# Designing a minibinder against a sigma-70 factor

The target is a sigma-70 factor from Cytophagales, a protein that directs bacterial RNA polymerase to promoters. The site is mostly helical and mixes hydrophobic and charged side chains.

Target sequence: MTTHTELHITDLSDERSFERVFKALYQPLIRFAYQYLSDEDLAEEIVQETFTSLWQKAKDIEIKTSIKSYLYGAVRNACLNNLKHQKVVRAHEETVKHQSDAMEEDFLELDELQDKIDRALDQLPEKCREIFEMSRFEEMKYKEIAEQLQISIKTVETQMSRALKVMRTALGQYLVSFLLGLFYWIENNL

Starting three-helix binder: MLSKSERYAFRLLEEAEKEADSPMSDLEIVLLGGTIRLAALSGFPPSSVRELIREYLERRRRRRR

Co-folded model of the target and the binder:
Amino acid sequence: MTTHTELHITDLSDERSFERVFKALYQPLIRFAYQYLSDEDLAEEIVQETFTSLWQKAKDIEIKTSIKSYLYGAVRNACLNNLKHQKVVRAHEETVKHQSDAMEEDFLELDELQDKIDRALDQLPEKCREIFEMSRFEEMKYKEIAEQLQISIKTVETQMSRALKVMRTALGQYLVSFLLGLFYWIENNL
Amino acid sequence: MLSKSERYAFRLLEEAEKEADSPMSDLEIVLLGGTIRLAALSGFPPSSVRELIREYLERRRRRRR
């Protein structure tokens, strides 16, 4: 029995755990999804969306089984739902495209990355953005932020929670794409 | 002018290059820098971003050996 039933994705200090799980399971999960879909690009899309959703929801989810069991179940459910929708939308299926191969196009369009970051940050109210940037880029502790801005620690916590929700939703898929690119590069160039 | 996320990534990339056992290519720097920016913006606290970088450098060293 795999003994990962006590792994909790909501532990932020476990971002290394997310990377390890991603590297270990990404290709096996694509092969698993392919058995349902017989479409390699669609299988990769479903698995990529599953990992993106996991990362975006990591703080809100308690996983009571092993992370491996959770991911296989999630991918299976997504495949089955896709098959149901294929029957409904088959008439215009030929115009639907998978998202492009993020590895090559994302490498070549770094100016687009900056635009997407700017658009995501612009979704934050001005004070919320200020607090978020102080924490993440100036590496200030919440207590230091509270003292500098003369606000309560509870206010800092509330604004950070709000900011993180917005930013994960807006940018999570690009993080997955860049992680894929980085580890693909290692596997093929070193 | 560099954005705040770019300055943050540049700072961490300098640390990573000092710890790397070989020079990083331009493409590698772009990919790692983007990953650093996106990780920080998507919820990784600074200590976790540095751990991500350390794990990357360790994997890099194993591939070269």
């Amino acid at each position: 029995m795999t003994t990962h039933t006590e792994l909790h994705i909501t532990d932020l200090s476990d971002e290394r755990s997310f990377e390890r799980v991603f590297k270990a399971l990404y290709q096996p999960l694509i092969r698993f999804a392919y058995q349902y879909l017989s479409d390699e690009d669609l299988a990769e899309e479903i698995v990529q969306e599953t990992f993106t959703s996991l990362w975006q929801k990591a703080k809100d989810i308690e996983i009571k089984t092993s992370i491996k069991s959770y991911l296989y179940g999630a991918v299976r459910n997504a495949c089955l739902n896709n098959l149901k929708h294929q029957k409904v939308v088959r008439a215009h299926e030929e115009t639907v495209k998978h998202q492009s191969d993020a590895m090559e196009e994302d490498f070549l369009e770094l100016d687009e990355l900056q635009d997407k970051i700017d658009r995501a940050l612009d979704q934050l109210p001005e004070k919320c953005r200020e607090i978020f940037e102080m924490s993440r880029f100036e590496e200030m502790k919440y207590k230091e932020i509270a003292e500098q801005l003369q606000i309560s620690i509870k206010t800092v916590e509330t604004q950070m929670s709000r900011a993180l929700k917005v930013m994960r939703t807006a940018l999570g898929q690009y993080l997955v794409s860049f992680l894929l690119g980085l580890f693909y590069w290692i596997e093929n160039n070193l | 002018m560099l954005s705040k996320s770019e300055r943050y990534a540049f700072r961490l990339l300098e640390e990573a290059e000092k710890e790397a056992d070989s020079p990083m290519s331009d493409l590698e720097i772009v990919l790692l820098g983007g990953t650093i920016r996106l990780a920080a913006l998507s919820g990784f606290p600074p200590s976790s971003v540095r751990e991500l970088i350390r794990e990357y450098l360790e994997r890099r060293r194993r591939r070269r050996r």

All structures and effects on binding are a prediction model's estimates, presumably reasonable but not measured. Each step mutates the binder, beginning from the best design so far.

## 1. Tyr8→Lys + Glu28→Arg

Tyr8 in helix 1 rests against target Phe137 and Glu139, and Glu28 in helix 2 against target Trp185. What do two positive side chains do here?

Result: Computed binding goes down. Arg28 still meets Trp185, but Lys8 has no steady partner and the binder shifts. Losing the aromatic ring may be responsible.

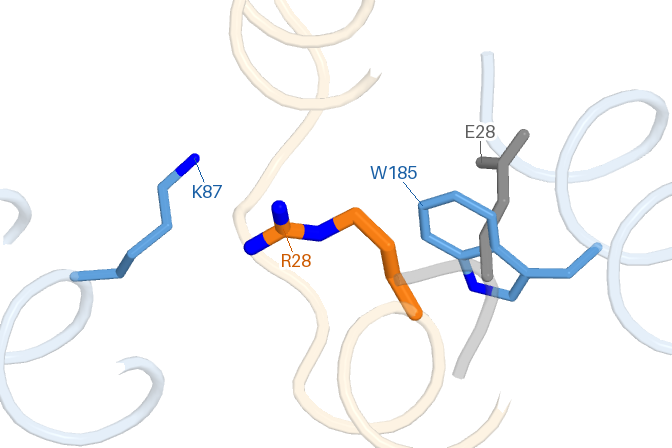
Glu28→Arg near target Lys87 and Trp185, with the old side chain overlaid in gray, the new one in orange and target residues in blue. Each close-up shows one of several predicted models, with close polar atoms joined by dashes; some don't hold up in repeat predictions, and the text doesn't count them.

## 2. Leu27→Val + Glu28→His + Leu38→Tyr

In helix 2, Leu27 and Glu28 touch target Trp185, while Leu38 sits among target Leu113, Leu171, Tyr174, Leu175 and Phe178. How does the complex respond?

Result: The variant is predicted to bind far worse. It has no reliable placement, perhaps because tyrosine is too large and polar for the leucine's pocket.

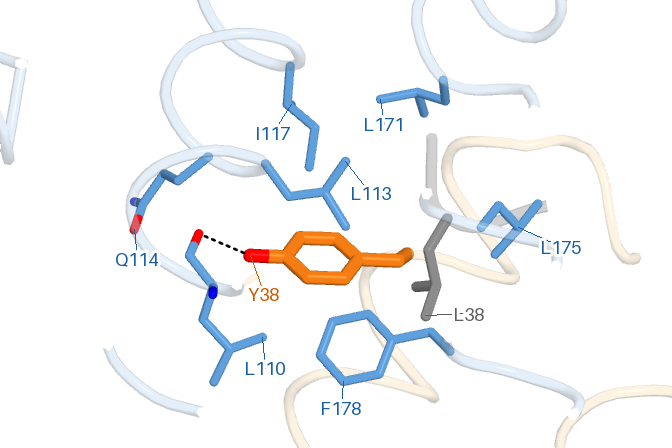
Leu38→Tyr among target Leu113, Leu171, Leu175 and Phe178.

## 3. Ala39→Val + Glu55→His

Ala39 in helix 2 grazes target Leu175, and Glu55 in helix 3 lies near the like-charged target Glu19. What follows from replacing both?

Result: The predicted effect is negative. Val39 only brushes target Leu175 and Leu179, and His55 has no steady partner. Binder Arg11 loses its salt bridge to target Glu139, which may outweigh any relief from repulsion.

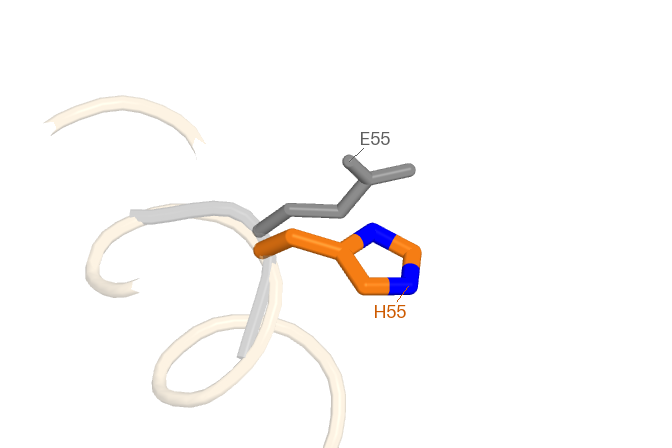
Glu55→His, with no target residue close enough to draw.

## 4. Tyr8→Phe + Gly34→Asn

Tyr8 contacts target Phe137 and Glu139, while Gly34 in helix 2 scarcely reaches target Leu113 and Phe178. What happens when one loses a hydroxyl and the other gains a side chain?

Result: Computed binding goes up, and both mutations are kept. Phe8 preserves the ring's contacts, and Asn34 settles against Leu113 and Phe178, plausibly filling space that glycine leaves empty.

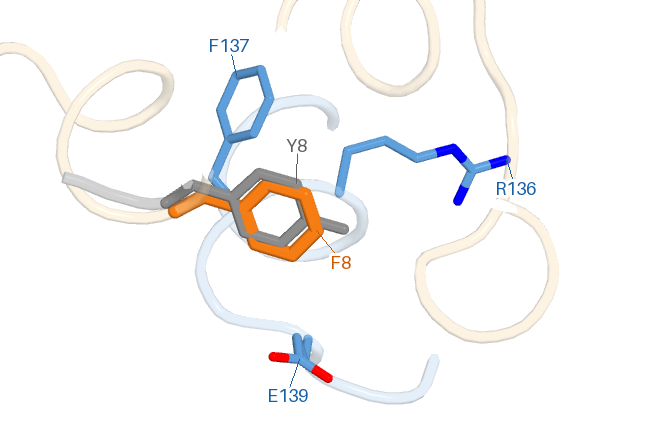
Tyr8→Phe beside target Arg136, Phe137 and Glu139.

## 5. Met1→Val + Leu52→Asp

The terminal Met1 has no steady partner, and Leu52 in helix 3 lies against target Leu179. How do valine and aspartate fare?

Result: They are predicted to destabilize the complex greatly, and no dependable bound arrangement emerges. The likelier cause is the cost of burying aspartate's charge against a leucine.

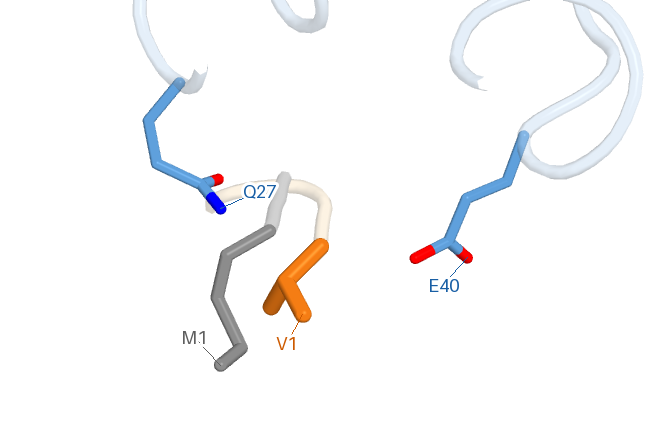
Met1→Val overlaid on the earlier pose, with target Gln27 and Glu40.

## 6. Ser5→Arg + Phe10→Glu

In helix 1, Ser5 touches target Phe137, while Phe10 makes no lasting contact. What is the effect of charging both positions?

Result: This design is predicted to bind worse. Arg5 keeps Phe137 and forms a salt bridge with target Asp118, but approaches the like-charged target Arg129. The binder shifts and its Lys4 loses target Glu133, suggesting that arginine fits awkwardly.

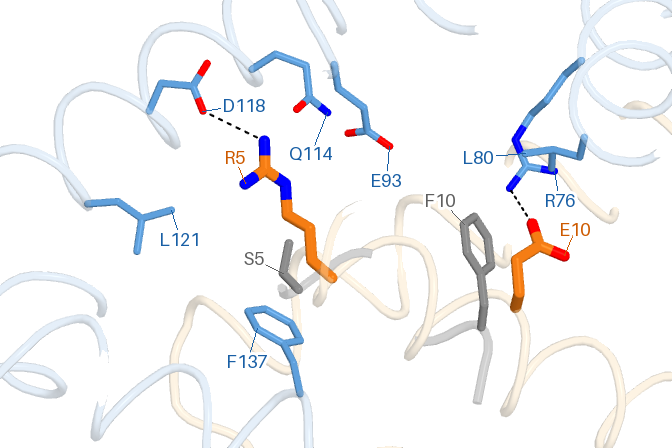
Ser5→Arg + Phe10→Glu with target Arg76, Asp118 and Phe137.

## 7. Arg37→Tyr + Arg63→Asn

Arg37 in helix 2 hydrogen-bonds to target Gln114. Arg63 in helix 3 touches target Ile186 and Leu190 and pairs with target Glu187. What if both become neutral?

Result: Computed binding goes down sharply. The pose shifts, Tyr37 only skims target Gln114 and Ile117, and Asn63 holds just Ile186, through packing and a backbone hydrogen bond. The arginines' lost polar links probably contribute.

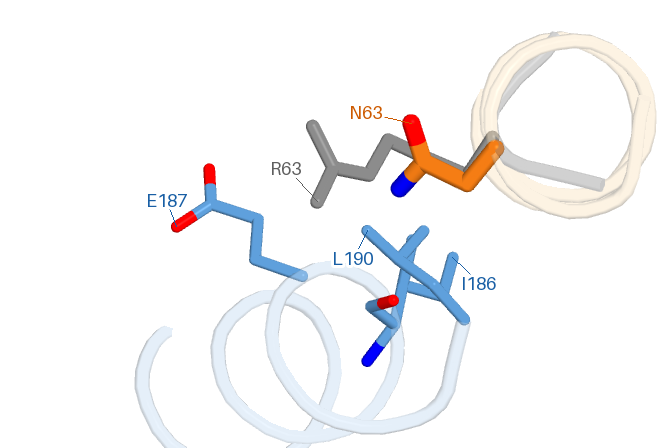
Arg63→Asn beside target Ile186, Glu187 and Leu190.

## 8. Asp26→Pro + Leu27→Glu

At the start of helix 2, Asp26 has no steady partner and Leu27 leans on target Trp185. How does this pair affect the complex?

Result: The predicted effect is positive, and both mutations carry forward. Glu27 only grazes Trp185, but binder Phe10 and Glu14 gain contacts with target Tyr72 and Lys68, respectively. Proline and glutamate suit a helix's first turn, so they may steady the binder.

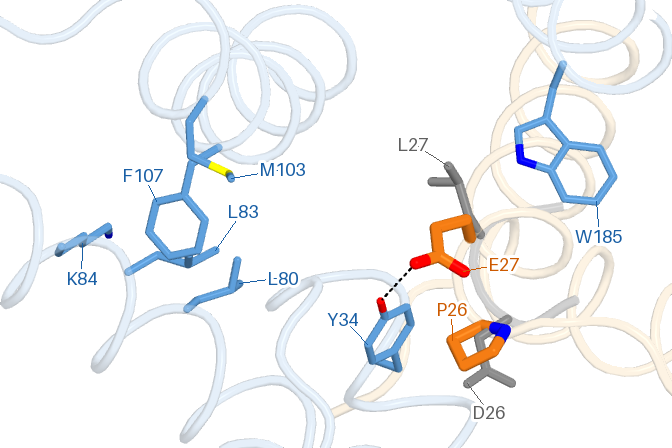
Asp26→Pro + Leu27→Glu with target Leu80, Lys84, Phe107 and Trp185.

## 9. Ala40→Glu + Arg63→Tyr

Ala40 in helix 2 abuts target Phe137, while Arg63 contacts target Ile186, Glu187 and Leu190. What do glutamate and tyrosine bring?

Result: The pair is predicted to destabilize the complex strongly. Glu40 gains a salt bridge to target Arg136, while Tyr63 keeps its neighbors without the one to Glu187. Binder Phe8 loses Phe137 and binder Lys4 loses target Glu133, so Glu40 may crowd helix 1 away.

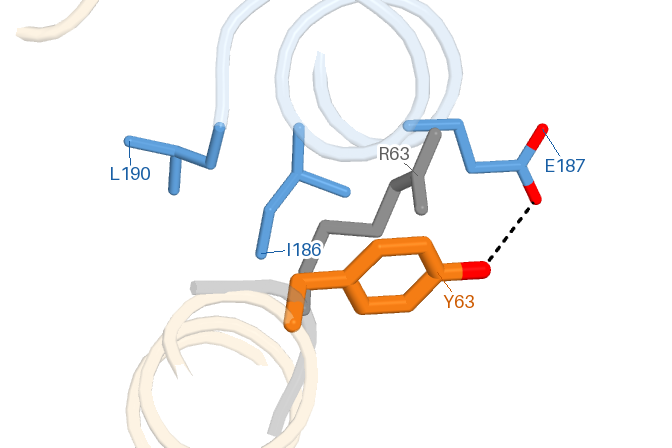
Arg63→Tyr beside target Ile186, Glu187 and Leu190.

## 10. Ser3→Gln + Asn34→Leu + Arg59→Tyr

Ser3, ahead of helix 1, has no steady partner, and Asn34 touches target Leu113 and Phe178. Arg59 in helix 3 meets target Phe183 and pairs with target Glu187. Which way does the prediction move?

Result: The variant is predicted to bind better and becomes the best design so far. Gln3 hydrogen-bonds to target Gln114 and Asp118, and Leu34 rests on Phe178. Tyr59 covers target Phe183 and Ile186 and hydrogen-bonds to Glu187. Added hydrogen bonds and hydrophobic burial may both help, though no mutation is isolated.

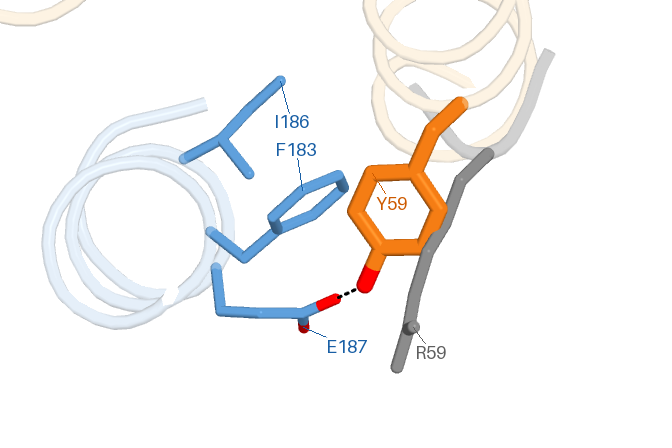
Arg59→Tyr beside target Phe183, Ile186 and Glu187.

## 11. Ser5→Arg + Glu6→Met + Leu34→Asn

Ser5 touches target Phe137, its neighbor Glu6 forms a salt bridge with target Arg76, and Leu34 meets target Phe178. What comes of changing all three?

Result: The predicted effect is strongly negative. The binder shifts, leaving Arg5 with glancing contacts and Met6 on Phe137. Asn34 touches target Leu113 and Phe178 and hydrogen-bonds to target Gln35. Binder Gln3 loses its hydrogen bonds, suggesting that helix 1 is displaced.

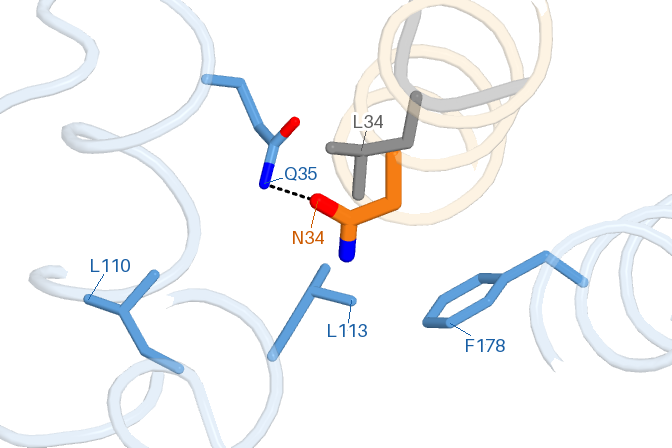
Leu34→Asn with target Gln35, Leu110, Leu113 and Phe178.

## 12. Ser5→Arg + Phe10→Glu

Ser5 still touches target Phe137, but Phe10 now lies over target Ser69 and Gly73. How does the pair from step 6 fare here?

Result: Computed binding goes down steeply. Arg5 again pairs with target Asp118 near target Arg129, Glu10 merely brushes target Phe32, and binder Gln3 loses its hydrogen bonds. The larger penalty may reflect having more contacts to lose.

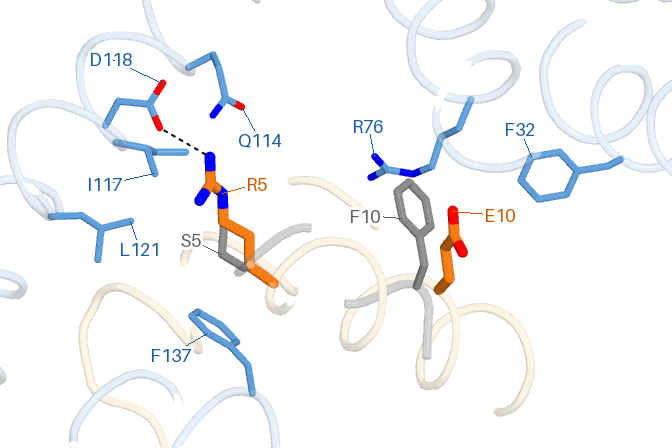
Ser5→Arg + Phe10→Glu with target Phe32, Ile117, Asp118 and Phe137.

## 13. Ser5→Arg + Leu34→Asn + Ser42→Lys

Ser5 and Leu34 meet target Phe137 and Phe178, respectively. Ser42, ending helix 2, lightly contacts target Met167, Arg168, Leu171, Gly172 and Leu175. What does this combination do?

Result: It is predicted to bind much worse, with a placement too uncertain to read contacts from. A long, positive lysine may fit poorly in the close quarters beside Arg168.

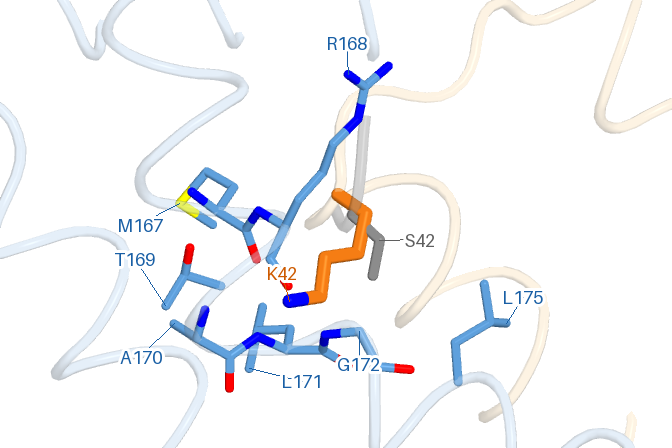
Ser42→Lys overlaid on the earlier pose, near target Arg168, Leu171 and Gly172.

## 14. Ser5→Arg + Ser42→Lys

Ser5 adjoins target Phe137, and Ser42 skirts the target helix bearing Arg168. What if they change while binder Leu34 stays?

Result: Again the predicted effect is strongly negative, with no reliable pose. Replacing the two serines is thus enough without Leu34→Asn, though their shares remain unresolved.

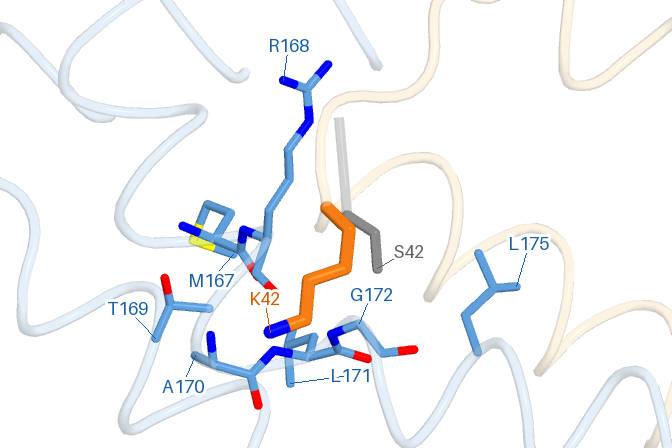
Ser42→Lys overlaid on the earlier pose, near target Met167, Arg168 and Leu175.

## 15. Glu6→Met + Phe10→Glu

Glu6 pairs with target Arg76, and Phe10 covers target Ser69 and Gly73. What happens when they change with binder Ser5 intact?

Result: Computed binding goes down. The binder shifts, Met6 only grazes target Lys59 and Gln114, and Glu10 has no steady partner. The original salt bridge and ring probably help position helix 1.

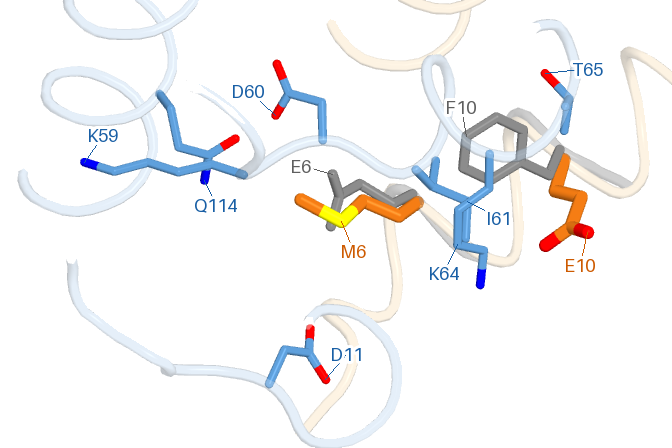
Glu6→Met + Phe10→Glu with target Lys59, Lys64 and Gln114.

## What the predictions favor

The overall best design comes from step 10 and carries Ser3→Gln + Tyr8→Phe + Asp26→Pro + Leu27→Glu + Gly34→Leu + Arg59→Tyr. It is predicted to bind far better than the start, with a confidently modelled interface.

Final sequence: MLQKSERFAFRLLEEAEKEADSPMSPEEIVLLGLTIRLAALSGFPPSSVRELIREYLEYRRRRRR

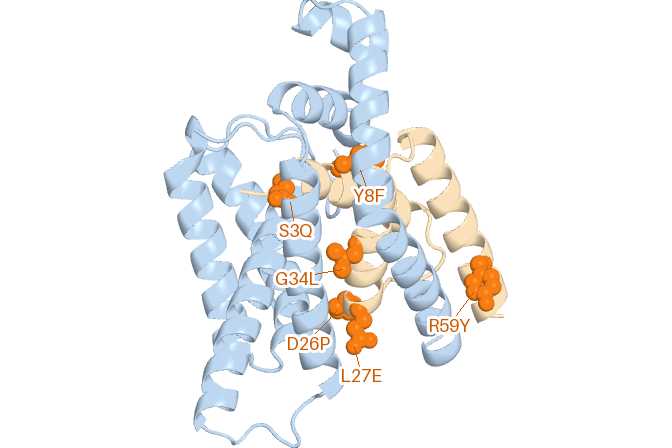
The final complex, with the target pale blue, the binder pale orange and changed side chains as orange spheres.

The predictions favor a hydrophobic center, with binder leucines 31, 34 and 38 around target Phe178, binder Leu41 against target Ile117 and Leu171, and binder Leu52 on target Leu179. Binder Tyr56 and Tyr59 extend this surface over target Phe183 and Ile186.

Around that center, they favor phenylalanine at binder positions 8 and 10, proline and glutamate opening helix 2, and well-matched polar side chains. Binder Gln3 and Arg37 hydrogen-bond to target Gln114, while binder Lys4, Glu6, Arg11 and Arg63 pair with target Glu133, Arg76, Glu139 and Glu187, respectively.

They disfavor designs with long charged side chains at the small binder positions 5, 40 and 42, charges at 8, 10 and 52, tyrosine at 38, or loss of the arginines at 37 and 63. Because every step combines mutations, each single-position preference remains an inference.